The binder covered a surface of a bacterial cupin domain-containing protein made up of short stretches of strand, adjoining loops and a small helical segment. This surface mixed nonpolar side chains with histidines, charged groups and exposed backbone. The binder, a minibinder of 90 residues, met it with its second and third helices.

Target sequence: MYQLINTIKPKEIVSGFTARFIHTDNFTIAYVTIKAGAELPEHAHVHEQVTQVTEGELELTINGKTTVFKPGMVAVIASNVKHSGKALTHCKVTDIFCPVREDYK

Starting binder sequence: NAYIARLRREARALGVEFDEDGRVLNPAPGNDPLSKQINAAAENLGFFMRKIREYSKSDSERAKNTIAFFLRESAFTLKNLDELKRLAAQ

Computed backbone of the complex, before any changes:
Amino acid sequence: MYQLINTIKPKEIVSGFTARFIHTDNFTIAYVTIKAGAELPEHAHVHEQVTQVTEGELELTINGKTTVFKPGMVAVIASNVKHSGKALTHCKVTDIFCPVREDYK
Amino acid sequence: NAYIARLRREARALGVEFDEDGRVLNPAPGNDPLSKQINAAAENLGFFMRKIREYSKSDSERAKNTIAFFLRESAFTLKNLDELKRLAAQ
Repeated sequence: MYQLINTIKPKEIVSGFTARFIHTDNFTIAYVTIKAGAELPEHAHVHEQVTQVTEGELELTINGKTTVFKPGMVAVIASNVKHSGKALTHCKVTDIFCPVREDYK
Repeated sequence: NAYIARLRREARALGVEFDEDGRVLNPAPGNDPLSKQINAAAENLGFFMRKIREYSKSDSERAKNTIAFFLRESAFTLKNLDELKRLAAQ
């Protein structure tokens, strides 16, 4: 009982952000690939979010505070907290959302 | 803008009204968790409508993709708002 991540059909979130989603009853995991220089517009959502950078350097602004995230670093973004991102390099990121991101099913 | 008009109409059907700048006119008055969630969802929707208006000034593919992103966020926010409003009515 397993699934290979690379067999999951990718979805473009916004220009330069491509995600492969796994949905459970309670949460969503997104395996995200980000082109160098790509930007994620400032937004907020009800979902709590954990973002782990697994490759590259991702500049995240969370509630107005900017930090460069590298492999081994994790961000916790509370419900409805505004955030935006800019990939300084090519990045791979694992995002966890709770509750499920029904909008990406 | 047709997208904004549709979002405003859908929000109005849920009892949420916005001024021309996307600010909530009729926030839930309580300080309880449910009222706070309703107000947060409404404020997010207003923010997304302002962003859609901003990016609608450009015909670029980047602007179109960004609008699509905000429309998806808006659609989920409306669904969440609908659920919260139903809970509040119980």

All structures and binding effects described here were predicted by computation, and none was measured. Each design was compared with its parent, the best design up to that point, beginning with the starting sequence.

## Design 1: F76Y

Binder F76, on helix 3, lay against target V46, H47, E102 and D103. Following F76Y, the complex was predicted to be about equally stable. The tyrosine hydrogen-bonded to target H47 but no longer touched E102, an exchange that apparently brought no net benefit. The parent was retained.

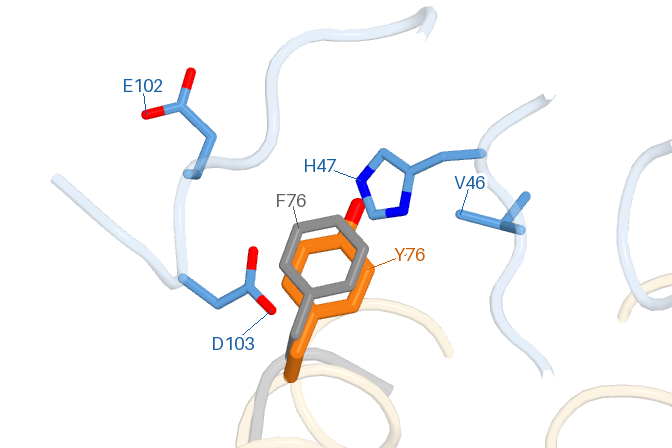
Binder F76Y near target V46, H47, E102 and D103, with the old side chain gray, the new one orange and target residues blue, as in all close-ups. Here and below, any dashes link polar atoms that lie close in one sampled model; the description keeps to bonds found in a majority of the models.

## Design 2: F70Y

Binder F70, also on helix 3, rested on target P41. The F70Y variant was predicted to gain a great deal of affinity, and it became the parent. The ring stayed on P41, while the added hydroxyl hydrogen-bonded to the backbone of target E42. Adding a bond while preserving the ring's packing probably explained the gain, although binder F69, R72 and F76 lost packing against target I13, Y104 and V46, respectively.

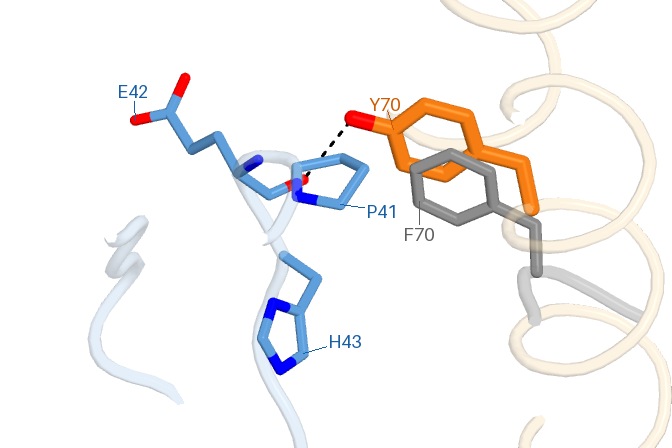
Binder F70Y beside target P41, E42 and H43.

## Design 3: E73R

Binder E73, on helix 3, sat near the similarly charged target D103. Within the binder, the E73R substitution decreased predicted affinity, and it was discarded. Arginine formed a salt bridge with target D103 and a hydrogen bond to Y104, but also approached the positive R101. Reversing the charge may therefore have traded one repulsion for a costlier one.

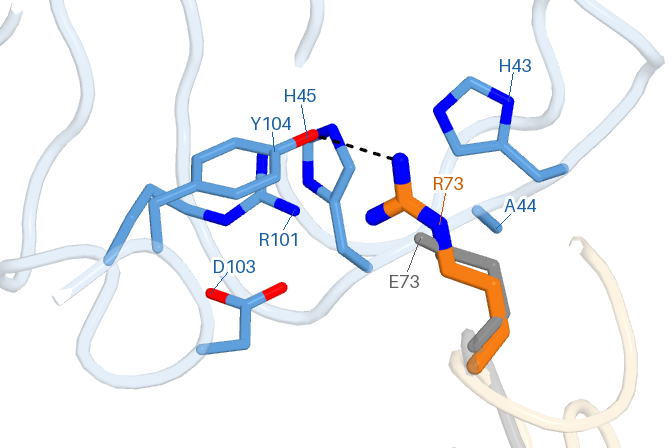
Binder E73R with target H43, R101, D103 and Y104 among its neighbours.

## Design 4: F47Y and F69L

Binder F47, on helix 2, contacted target E42 and K82, while binder F69, on helix 3, nestled among target V14, L40, P41 and H43. It seemed from the prediction that F47Y with F69L left affinity far lower, so neither was kept. No reliable binding arrangement emerged. Leucine may have filled the site less well than an aromatic ring, but the two effects could not be separated.

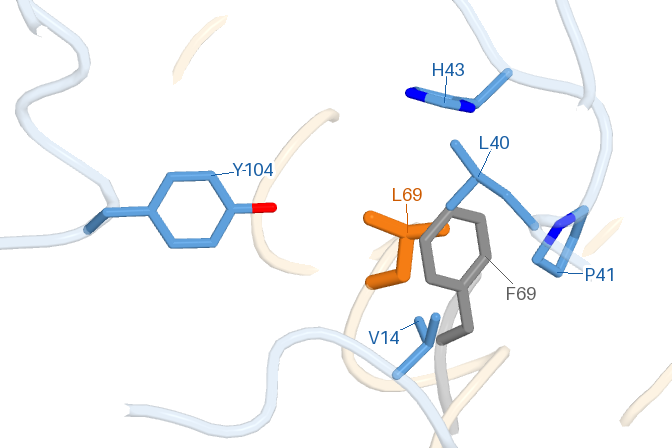
Binder F69L among target V14, L40, P41, H43 and Y104.

## Design 5: E17R

Binder E17 lay in a loop and had no persistent contact with the target. Per the model, E17R probably left recognition intact, and the parent stood. Arginine made no lasting contact either, which presumably made the charge reversal unimportant.

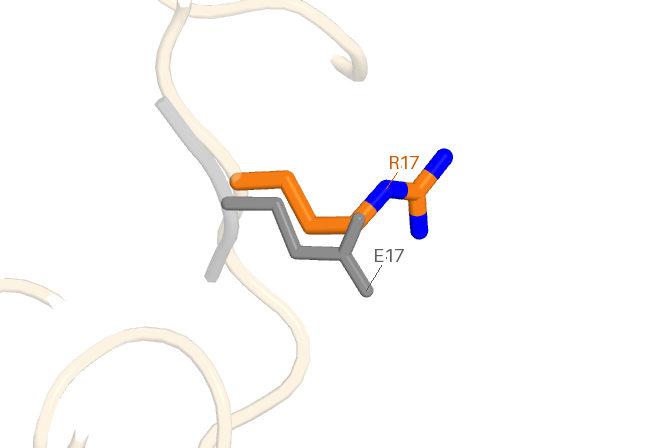
Binder E17R, with no target residue close enough to draw.

## Design 6: E73D and F76Y

In the parent, binder E73 lay near target D103, which binder F76 touched. Introducing E73D and F76Y lowered predicted affinity, and the pair was dropped. Aspartate remained near D103, and tyrosine met target H47 and D103. Binder N65 gained contacts with target V14 and S15, while binder A40 lost target N80. Since F76Y had been neutral in the earlier parent, the shorter acid was the likelier cause, though it was not tested alone.

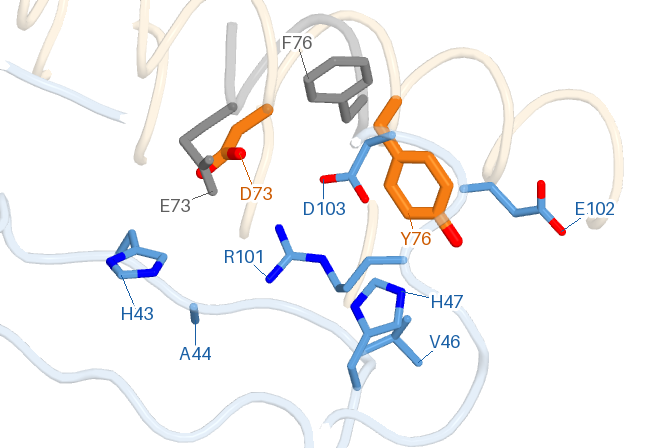
Binder E73D and F76Y near target residues including H47, R101 and D103.

## Design 7: F76A

The ring of binder F76 still had target D103 as its only partner. Following F76A, the modelled complex was more stable, and this design became the parent. Alanine also touched D103, so the contacts did not explain the gain. Possibly a large nonpolar ring offered little beside a carboxylate that favours hydration.

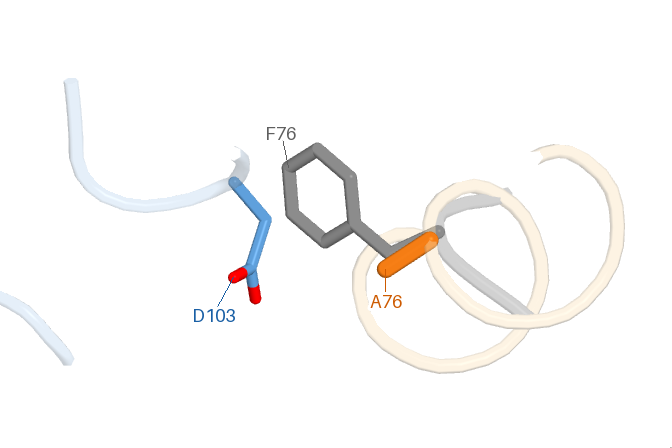
Binder F76A beside target D103.

## Design 8: F69Y

Binder F69 occupied the largely nonpolar patch formed by target V14, L40, P41 and H43. The F69Y variant was predicted to lose much affinity and was rejected. Tyrosine kept those neighbours and added a hydrogen bond to H43. That bond probably failed to repay the cost of fitting a hydroxyl into the patch and removing it from water.

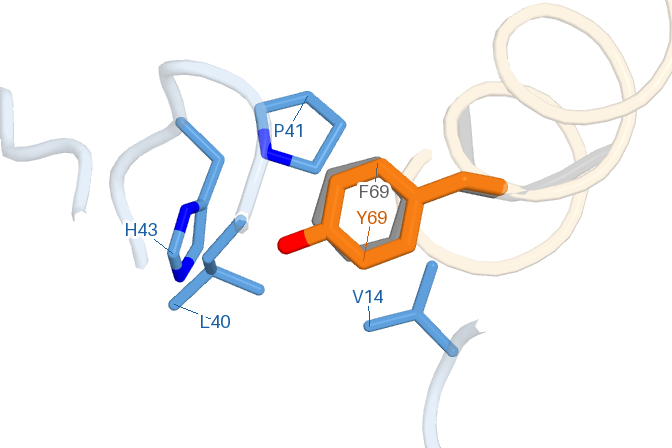
Binder F69Y among target V14, L40, P41 and H43.

## Design 9: D19S and N80H

Binder D19, in a loop, had no consistent target contact, and binder N80, on helix 3, only grazed target V46. Together, D19S and N80H increased the binder's computed affinity, and both were carried forward. Histidine settled against V46, whereas the serine remained unengaged. Fuller packing by the imidazole ring was a plausible explanation, but neither substitution was tested separately.

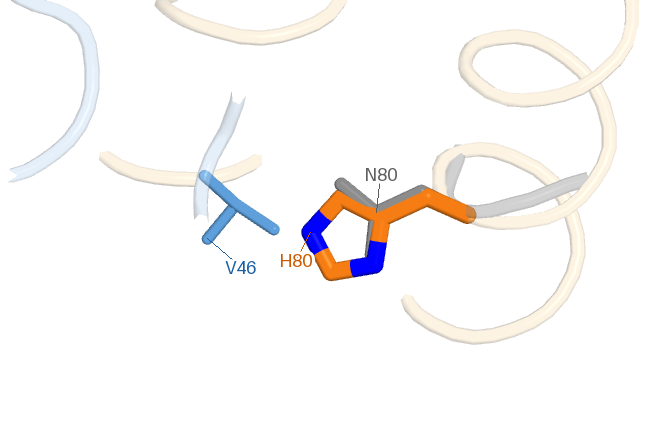
Binder N80H beside target V46.

## Design 10: T66F

Binder T66, on helix 3, touched target P41. In the model, T66F appeared to leave affinity higher, and this design became the parent. Phenylalanine reached target V14 and E39 as well as P41. Nearby, binder N65 came against target S15, and binder F69 regained target I13. The larger side chain probably covered surface beyond the reach of threonine, extending the packing around F69.

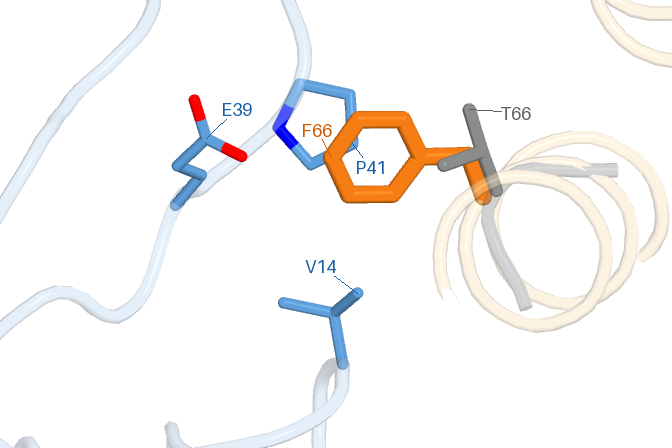
Binder T66F with target V14, E39 and P41.

## Design 11: F48Y

Binder F48, on helix 2, leaned on target H43. Per the model, F48Y probably impaired recognition, and it was not adopted. Tyrosine retained H43 and hydrogen-bonded to the backbone of target A44, but binder N44 lost its packing on that alanine and binder F69 lost target I13. Accommodating the hydroxyl may have disturbed the surrounding fit.

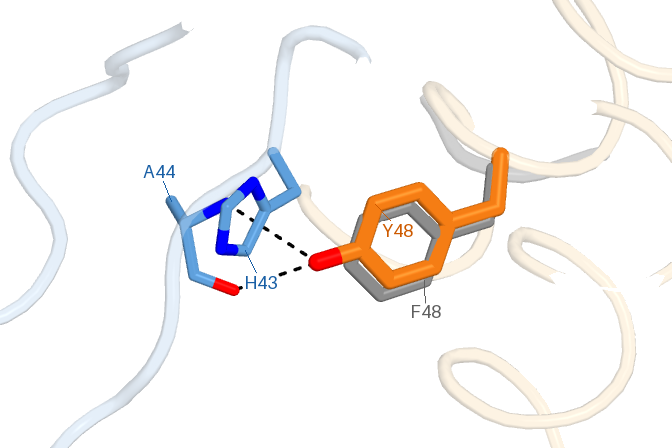
Binder F48Y beside target H43 and A44.

## Design 12: F69D

Binder F69 now contacted target I13, V14, L40, P41 and H43. Introducing F69D sharply lowered predicted affinity, and the parent was kept. The binder could not be placed on the target with confidence. A short, charged side chain was presumably unable to replace the ring's packing and costly to bury.

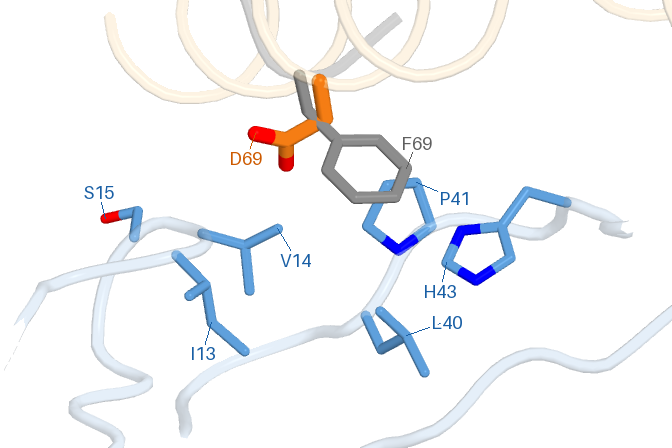
Binder F69D with target I13, V14, S15, L40, P41 and H43.

## Design 13: Y70R

Binder Y70 lay against target P41 and E42 and hydrogen-bonded to the E42 backbone. Following Y70R, the predicted complex was far less stable, so tyrosine stayed. Arginine preserved the backbone bond but lost the packing, which suggested that the bond was valuable in combination with a well-seated ring.

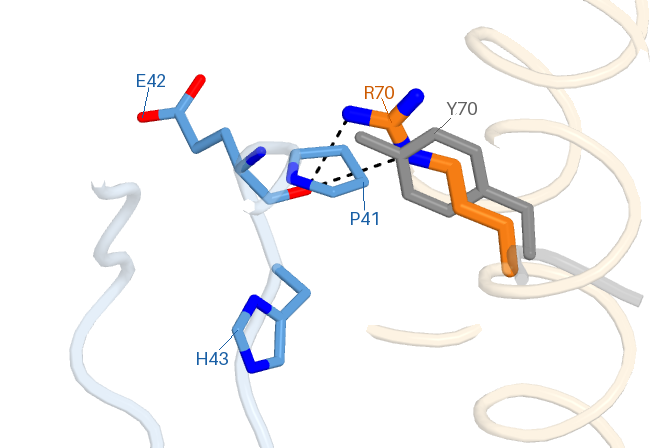
Binder Y70R beside target P41, E42 and H43.

## Design 14: R72K

Binder R72, on helix 3, donated a hydrogen bond to the backbone of target I13. The R72K variant was predicted to keep roughly the affinity of the parent, which it did not replace. Lysine only brushed target E12 and I13, and binder F69 lost its contact with I13. The arginine's bond thus seemed dispensable, at least when a positive charge remained.

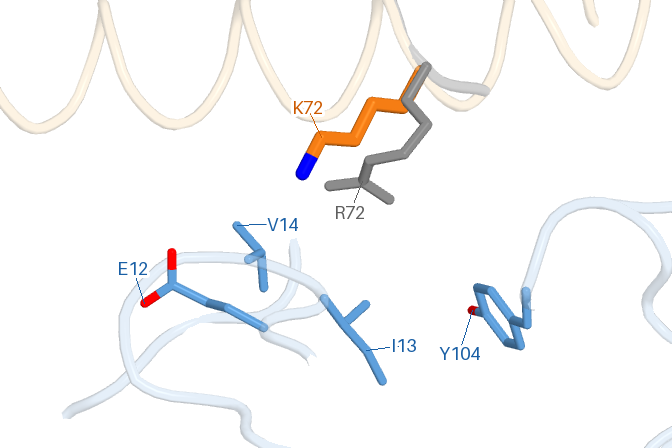
Binder R72K near target E12, I13, V14 and Y104.

## Design 15: R72M and A76I

Binder R72 bonded to the backbone of target I13, and binder A76 touched target D103. The combination of R72M and A76I greatly decreased computed affinity and was set aside. Methionine lay against target Y104 without the backbone bond, isoleucine stayed on D103, and binder E73 was no longer near D103. Loss of charge at position 72, branched bulk at 76, or both could have been responsible.

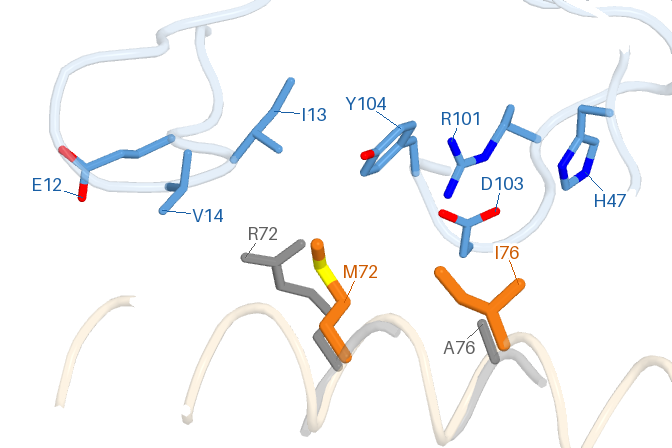
Binder R72M and A76I near target residues including I13, D103 and Y104.

## Design 16: A28E and M49L

Neither binder A28, in a loop, nor binder M49, on helix 2, engaged the target consistently. A28E with M49L seemed to leave predicted affinity about where it was, and the parent was unchanged. The new side chains also lacked lasting target contacts, the likely reason for the neutral result.

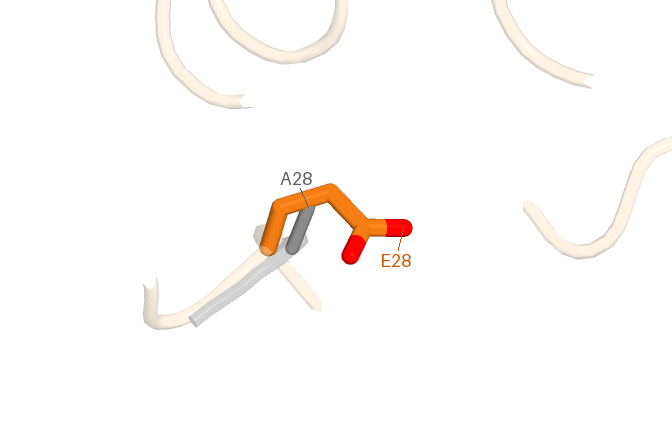
Binder A28E, with no target residue near enough to show.

## Design 17: F48L

Binder F48 rested against target H43. According to the model, F48L probably left recognition intact, and the parent was retained. Leucine made no sustained target contact. Binder N44 exchanged its packing on target A44 and its hydrogen bond to target N80 for a bond to the A44 backbone. Either the ring contributed little or this rearrangement compensated.

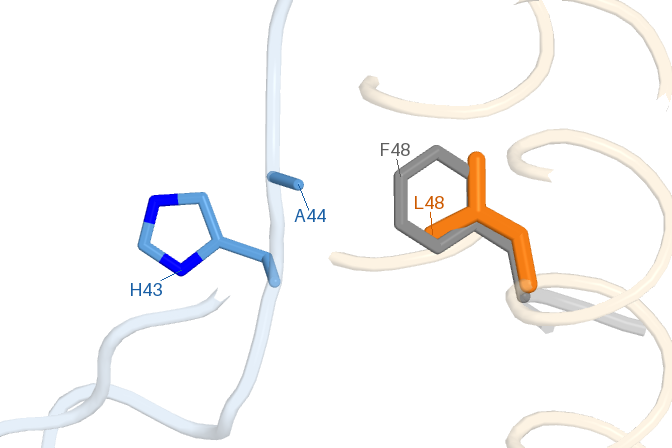
Binder F48L beside target H43 and A44.

## The final design and the target's preferences

Design 10 was the best overall, carrying D19S, T66F, F70Y, F76A and N80H. It was predicted to bind far better than the starting binder, and its interface was modelled with confidence.

Final binder sequence: NAYIARLRREARALGVEFSEDGRVLNPAPGNDPLSKQINAAAENLGFFMRKIREYSKSDSERAKNFIAFYLRESAATLKHLDELKRLAAQ

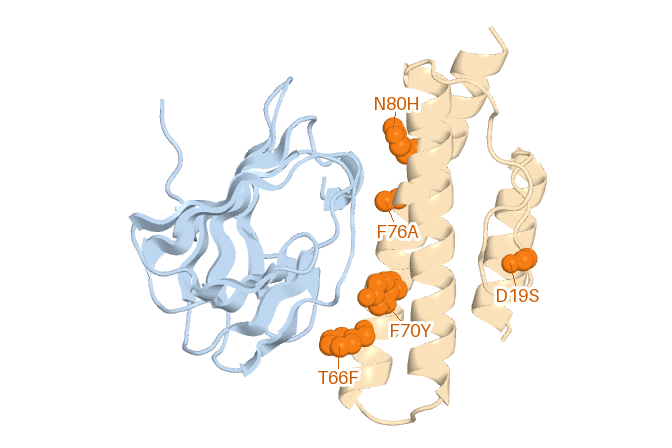
The final complex, with the target pale blue, the binder pale orange and side chains that differ from the start shown as orange spheres.

The predictions favoured an aromatic cluster on binder helix 3, gathered around target P41. Position 69 was best served by phenylalanine, since every design that replaced it fared far worse. Position 70 favoured tyrosine, which combined ring packing with a bond to the backbone of target E42, and phenylalanine at 66 widened the covered surface. Around this cluster, binder R62 and E73 formed salt bridges with target E39 and R101, respectively, while binder N44, F47 and F48 supplied the contacts from helix 2.

Elsewhere on the binder, the predictions favoured glutamate at 73, a small residue at 76 and, with the caveat that it arrived alongside D19S, histidine at 80. They accepted arginine or lysine at 72 and phenylalanine or leucine at 48, and substitutions confined to positions outside the interface made little difference. They disfavoured arginine at 70 or 73, aspartate at 69, the pairing of M72 with I76, and tyrosine at 48 or 69. An added hydrogen bond was therefore a poor guide by itself, as the same hydroxyl was predicted to help at 70, do little at 76 and harm at 48 and 69.